The target is a helix-turn-helix domain protein from Actinomycetes.

Target sequence: MPSGVTVVAGNLQRLRGERGLTLAALAARSGVAKGTISELERGRGNPTIETLFALAYALEATLADLVEEEQAPAIEVVRAAERPPITGRPLDARLLHRSRHPDMTVETYELFLHPGADHRAKAHRPGTREHMYVISGEVDTGPPEAPIRLEPGDYASFPADTSHVYRSRTDSRALLIMTVPKSALPH

Starting binder sequence: SYKKVFYLVLSEYKGEFDDIEETEKQVEDYMKKLGIDPNKDMSGIELIKIISDILEVIYSARKIM

Predicted structure:
């Protein structure tokens, strides 16, 4: 497993190369000393949050773009015991996987809907879609005014760049995949 | 400190939440459950790990908040 500093080094080199920036140009843009950038790209240094944020901003990227590993072809395993769900009032959620692709990010979640859950999710970035597969129970999802009922084994895909709902009368579990288009700007 | 890191990371996602103060509280509480020391000086490898941990919590929180 590469260390976090090695991941940042690779991402920094890649992002700078994609923008056609020299070390000197990135230093000028970011206000980060050229030597500091050089050491970071070699997998060295002890960056502060201010340094990472300044570099990300200068590269028109997010902190996530800098610290998260680019998609690799290797097998990835997430064990259920390693990541408890975040508990919410109508449902709990657990991020199973986040993969970064050239045109989009793919996020895979496990949702645990409590009886009587009626959650209205905020619109996500333009072009975002969600895909739901019901593992157990039953889930109403999609447009708030005309939700679609899914039973175990059912699948639906719907726009998530507009308001959408997750509703359940009983304990329900679902796999949710969210595809988020990449923006030219990290906002 | 951890609070500064948390705030800067979360600032990139504020538009995705209806109640940013509640979200900040819930993410902080979850980070504490994971045993992350808010008073620890952070740089280098530790900083990158904390940023990654905060991001994973934020991604999950946006599904329930």
């Amino acid at each position: 497993m590469p260390s976090g500093v090695t991941v940042v080094a690779g991402n920094l080199q890649r992002l700078r190369g994609e923008r056609g920036l020299t070390l000197a140009a990135l230093a000028a843009r970011s206000g980060v000393a050229k030597g500091t950038i050089s050491e970071l790209e070699r997998g060295r240094g002890n960056p502060t949050i201010e340094t990472l944020f300044a570099l990300a901003y200068a590269l028109e990227a997010t902190l996530a773009d800098l610290v998260e590993e680019e998609q690799a072809p290797a097998i990835e395993v997430v064990r259920a015991a390693e990541r408890p769900p975040i508990t919410g009032r109508p449902l709990d959620a657990r991020l199973l996987h986040r993969s970064r692709h050239p045109d989009m990010t793919v996020e895979t979640y496990e949702l645990f809907l409590h009886p009587g859950a009626d959650h209205r999710a905020k619109a996500h970035r333009p072009g975002t879609r969600e895909h739901m597969y019901v593992i157990s129970g039953e889930v109403d999802t999609g447009p708030p005014e005309a939700p679609i009922r899914l039973e175990p084994g059912d699948y639906a895909s719907f726009p998530a760049d507009t308001s959408h709902v997750y509703r359940s009368r009983t304990d329900s579990r679902a796999l949710l995949i969210m595809t988020v288009p990449k923006s030219a700007l990290p906002h | 400190s951890y609070k500064k890191v948390f705030y800067l990371v979360l600032s990139e996602y504020k538009g995705e939440f209806d109640d940013i103060e509640e979200t900040e509280k819930q993410v902080e509480d979850y980070m504490k459950k994971l045993g992350i020391d808010p008073n620890k000086d952070m740089s280098g490898i530790e900083l990158i790990k904390i940023i990654s941990d905060i991001l994973e919590v934020i991604y999950s929180a946006r599904k329930i908040m």

Nothing here has been assayed: the structures and all effects on binding are a model's predictions.

The first candidate makes the replacements D53I and Y59R in the binder's third helix, and computed binding goes up. Y59 hydrogen-bonds to the target's E68 and R98, whereas R59 forms salt bridges with the target's E68 and E107. Pairing with these acids may outweigh the nearby positive charges of target R98 and R100. Position 53 has no stable contact before or after, though its share of the effect is unknown. Both replacements are kept, and this design becomes the reference, the best so far.

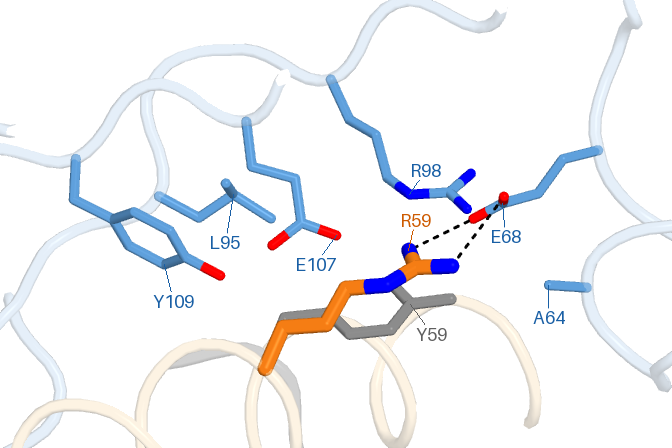
Y59R beside target E68, R98, E107 and Y109, with the old side chain in gray, the new one in orange and the target's residues in blue. Dashes in these pictures mark polar contacts in a single prediction; the text follows the consensus of the predictions, so the two can differ.

With E12R in the first helix and L55F in the third, predicted binding is about level with the reference. E12 lies against the target's T62 and L63 and hydrogen-bonds to the L63 backbone; R12 touches target F53 instead. F55 loses the leucine's contact with target A64, and the binder shifts position. The contacts do not explain why these losses cost so little. Neither replacement is kept.

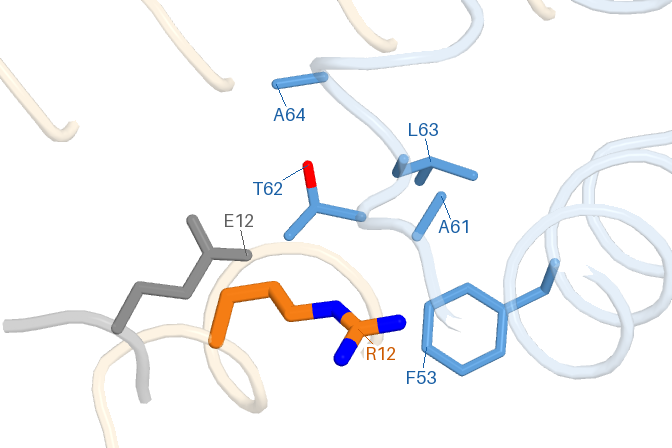
E12R with target F53, T62 and L63.

Pairing E12Q with L55H gives a candidate that is inferior by the score. Q12 preserves the glutamate's contacts and adds target F53, while H55 still meets target A64. Farther away, the binder's R62 loses its salt bridge to target E107. That loss, or a polar ring replacing leucine against alanine, may contribute, but the cause is unclear.

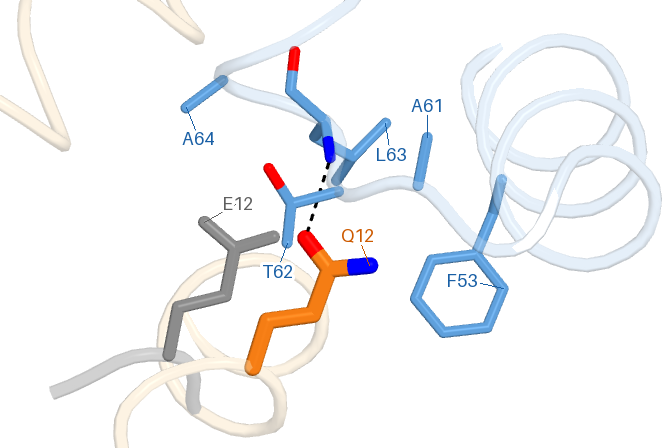
E12Q with target F53, T62 and L63.

L8T, alone in the first helix, brings a predicted gain. Threonine touches the same hydrophobic target residues as leucine, I49 and F53, and the binder's E12 now reaches F53 too. A shorter side chain plausibly lets the helix settle more comfortably against this patch. T8 enters the reference.

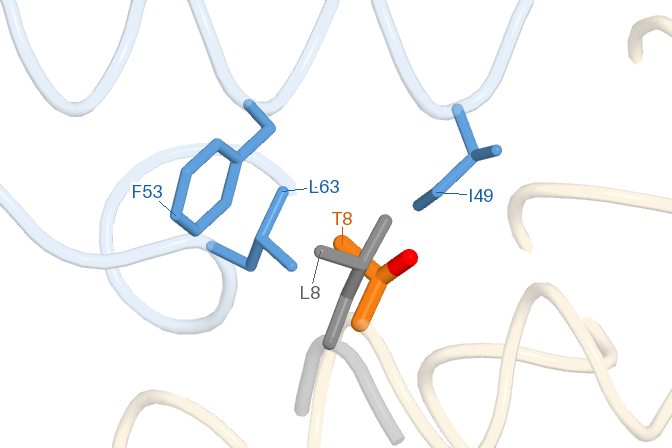
L8T with target I49, F53 and L63.

The candidate with E12M and I51R is predicted to bind worse. In the third helix, I51 rests on the target's I49 and V67; arginine leaves them for target A64 and a salt bridge with E68. M12 gives up the hydrogen bond to the target's L63 backbone and lies near R125 and P186 as the binder moves. The new salt bridge apparently cannot make up for the disturbed packing.

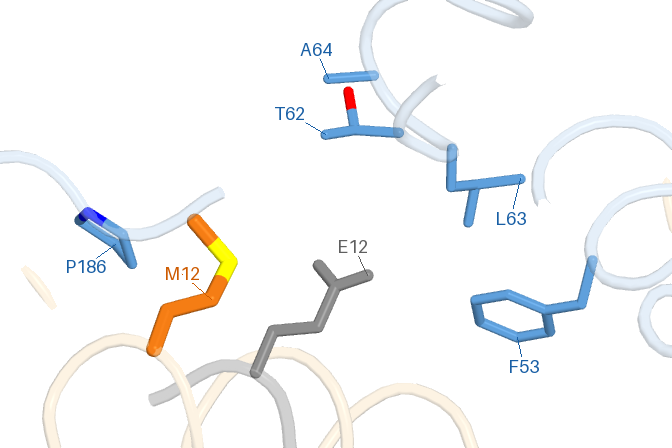
E12M with target F53, T62, L63 and P186.

Computed binding goes down with K4L and L47F. Leucine at the binder's position 4 keeps contact with target I49 but cannot form the lysine's salt bridge to E50. At the start of the third helix, F47 still meets the target's T48 and I49 but misses L52, which leucine reaches. Either the missing charge pair or a poorly fitting ring could be responsible.

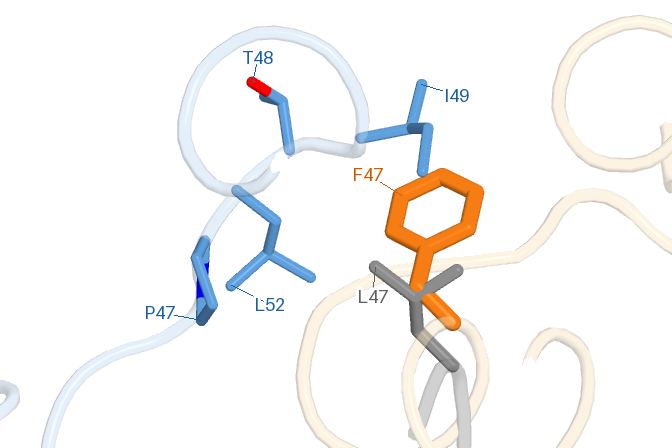
L47F with target T48, I49 and L52.

Combining I51F and R62E in the third helix produces a predicted loss. F51 keeps target V67 and trades I49 for L63 and A64, while the binder's T8 and L47 also lose hold of I49, as though the ring were crowding them away. Reversing the charge at binder position 62 removes the salt bridge to target E107 and leaves no lasting contact. Both are plausible costs.

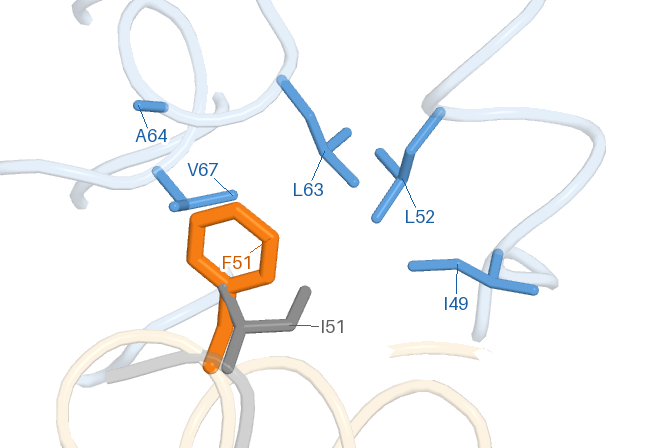
I51F with target I49, L63, A64 and V67.

L34F in the second helix, together with I51W, is predicted to bind far worse. In the reference, L34 touches target P84 and I51 touches target V67 and I49. The candidate cannot be placed reliably on the target, so there are no new contacts to read. Excess bulk is a reasonable guess, in keeping with the other large side chains tried at 51, although none of those is tested alone.

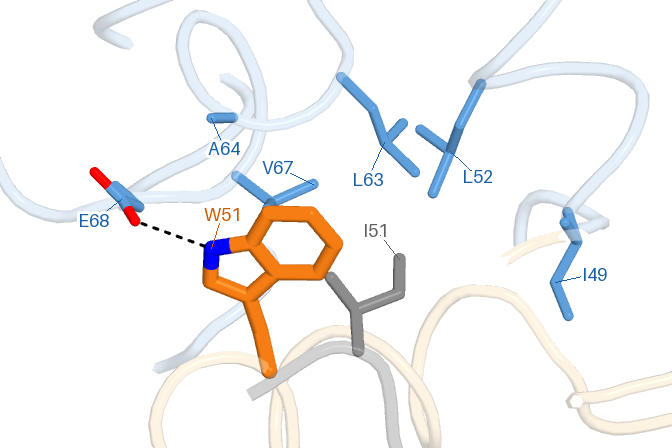
I51W with target I49, L63, A64 and V67.

The next candidate carries E12D and, in the second helix, Y30F, and is inferior by the score. The shorter D12 retains target T62 and the hydrogen bond to the L63 backbone, but no longer lies against F53 or L63. F30 covers the target's P84 and I86 as tyrosine does, though the binder's nearby K33 loses a hydrogen bond to the target's P85 backbone. Reduced reach at 12 and the missing hydroxyl at 30 may each matter.

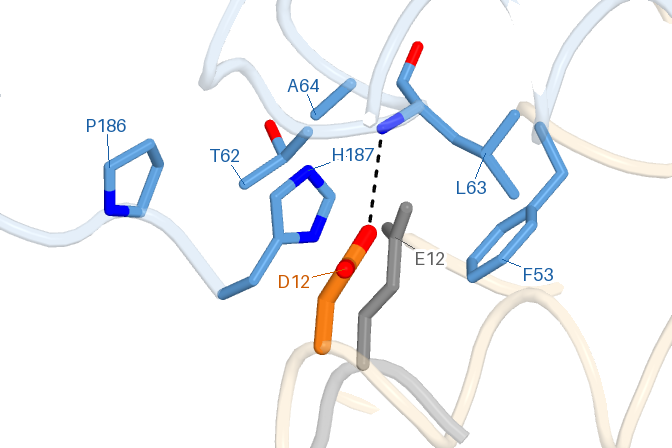
E12D with target F53, T62 and L63.

For E12R with Y30N, computed binding goes down sharply. No dependable binding arrangement emerges to compare with E12 on the target's F53, T62 and L63, or Y30 on its P84 and I86. Since E12R is tolerated in an earlier candidate, suspicion falls on replacing a broad aromatic ring with a small polar amide. The background and the accompanying replacement both differ, however, so this remains an inference.

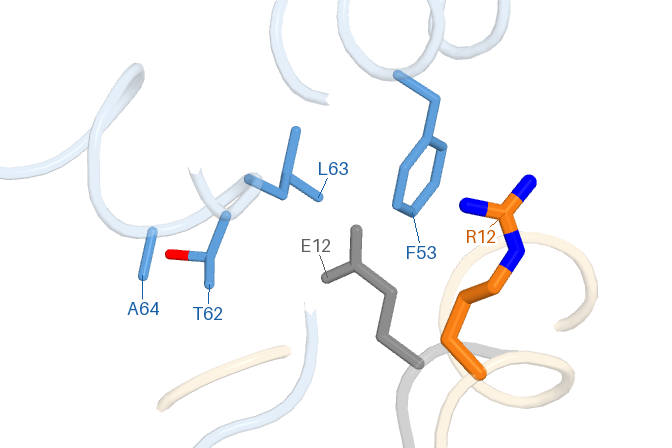
E12R with target F53, T62, L63 and A64.

T8A with K63I is superior by the score. Near the end of the third helix, K63 makes a salt bridge to target E130 and hydrogen bonds to H124 and Y166. Isoleucine gives these up and nestles among the target's Y109, L111, Y166, L176 and M178. This largely hydrophobic pocket may suit it better than a charged group that has to shed water. A8 still touches target I49 and F53, consistent with a preference for small residues there. The credit cannot be divided, and both replacements join the reference.

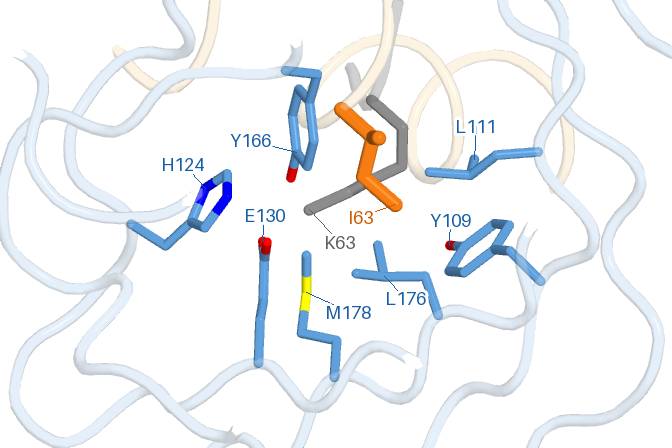
K63I with target Y109, L111, E130, Y166, L176 and M178.

S43K and I45E, where the binder's loop enters its third helix, yield a predicted gain. S43 only grazes target N46, while K43 lies along N46 and T48. I45 simply touches target V5, but E45 hydrogen-bonds to the target's S3 and to the backbone of its G4 and V5. These begin a helix, where exposed backbone NH groups welcome an acceptor, so the glutamate probably acts as a cap. Both are carried forward.

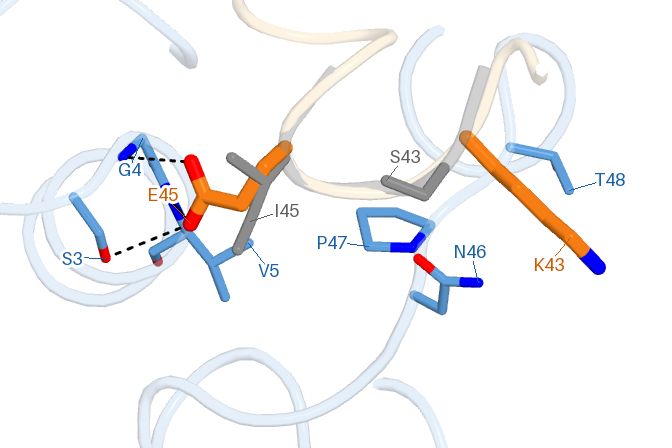
I45E and S43K with target S3, G4, V5, N46 and T48.

Y13W and E45N leave computed binding essentially unchanged. Either ring at the binder's loop position 13 only brushes target R125. N45 loses target S3 but preserves the hydrogen bonds to the G4 and V5 backbone, which suggests that accepting those bonds matters more than carrying a charge. The reference keeps Y13 and E45.

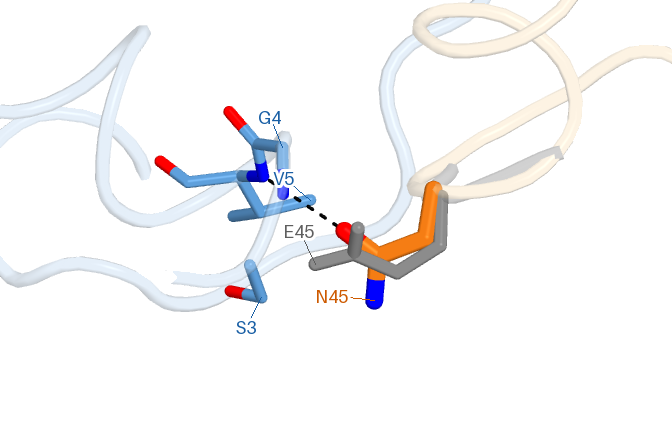
E45N with target S3, G4 and V5.

On its own, S60W in the third helix is predicted to bind worse. Serine makes only glancing contact with the target, whereas tryptophan presses against its I86, G88 and A93 and hydrogen-bonds to the I86 backbone. Meanwhile, the binder's K33 loses contact with target P84, and its R62 loses a hydrogen bond to target Y109. The large ring seems to win its contacts by unsettling others, and S60 stays.

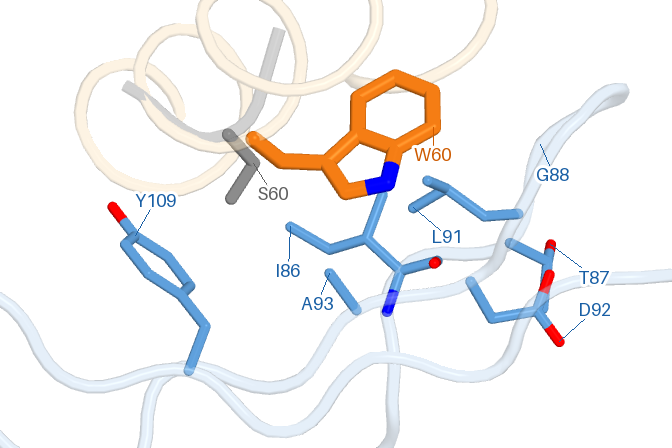
S60W with target I86, G88 and A93.

Restoring two starting residues through E45I and I63K causes a large predicted loss. I45 touches target V5 without capping the helix. K63 recovers its polar bonds to the target's H124, E130 and Y166, but puts a charge back into the hydrophobic pocket. As A8 and K43 remain in place, the result supports the combined value of E45 and I63, without showing which matters more.

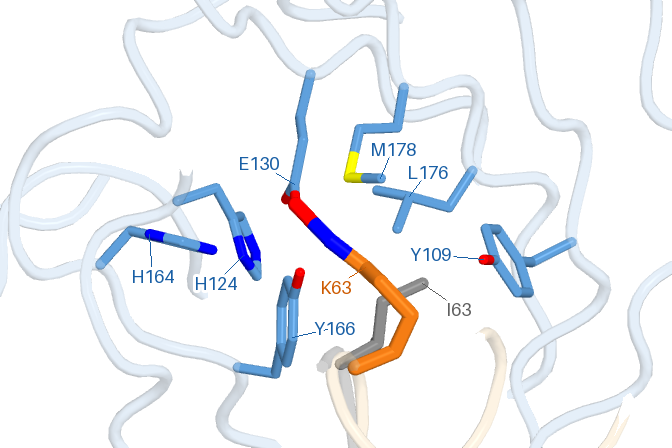
I63K with target Y109, H124, E130, Y166, L176 and M178.

Under the charge reversals K4D and E12K in the first helix, computed binding goes down. D4 loses target I49 and the salt bridge with E50, an acid it would now tend to repel. K12 only skims target T62, giving up the glutamate's hydrogen bonds with the target's L63 and R125. The first helix appears less well anchored at both positions, and neither replacement is kept.

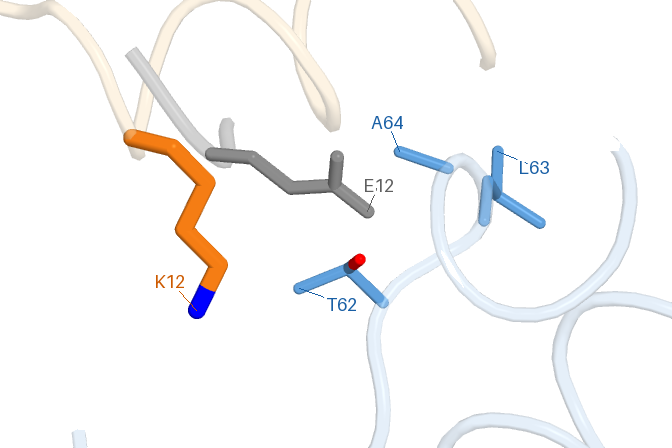
E12K with target T62, L63 and A64.

The single replacement K43T makes no real difference to predicted binding. Threonine keeps the lysine's contact with target T48 and hydrogen-bonds to N46 instead of lying along it. This loop position evidently needs neither a long side chain nor a positive charge. The reference retains K43.

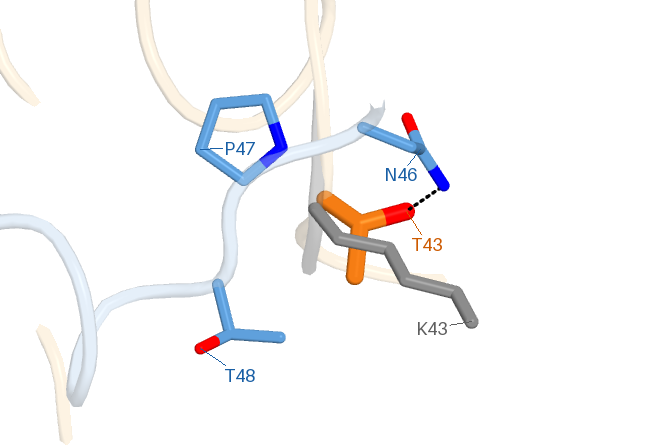
K43T with target N46, P47 and T48.

The best design overall is the reference reached with S43K and I45E. It differs from the start by L8A, S43K, I45E, D53I, Y59R and K63I, has a confidently modelled interface, and is predicted to bind far better.

Final binder sequence: SYKKVFYAVLSEYKGEFDDIEETEKQVEDYMKKLGIDPNKDMKGEELIKIISIILEVIRSARIIM

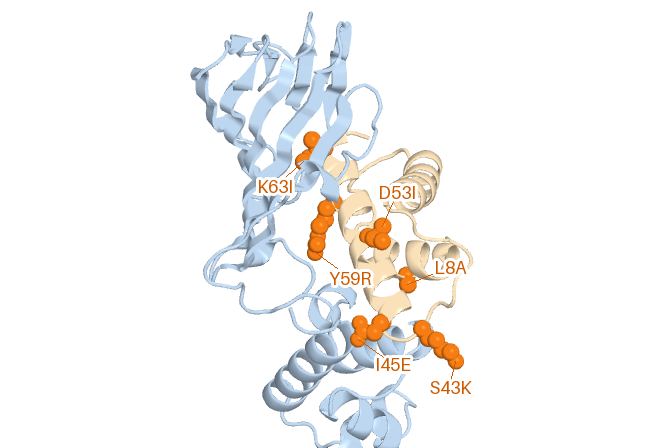
The whole final complex, with the target in pale blue, the binder in pale orange and the side chains that differ from the start as orange spheres.

Against this target, the predictions favor a third helix with a hydrogen-bond acceptor at binder position 45, glutamate or asparagine, to cap the target helix at G4 and V5. At the other end, they favor isoleucine at binder position 63 for the pocket of target Y109, Y166, L176 and M178. In between, the best design uses the aliphatic L47, I48 and I51 on the hydrophobic surface around target I49, L52 and V67, and the basic R59 and R62 opposite target E68 and E107.

On the binder's first helix, the predictions favor a small residue at 8 facing target I49 and F53, lysine at 4 for target E50, and glutamate at 12 beside the target's L63 backbone, although arginine is tolerated there in one pairing. On the second helix, they favor keeping Y30 over target P84 and I86. Binder positions 13 and 43 appear more permissive.

The predictions argue against tryptophan at binder position 60 and, less firmly because these come in paired replacements, against larger side chains at 47 and 51, a small polar residue at 30, and acids at 4 and 62. An added contact or salt bridge seems to help only when the surrounding interface can accommodate it.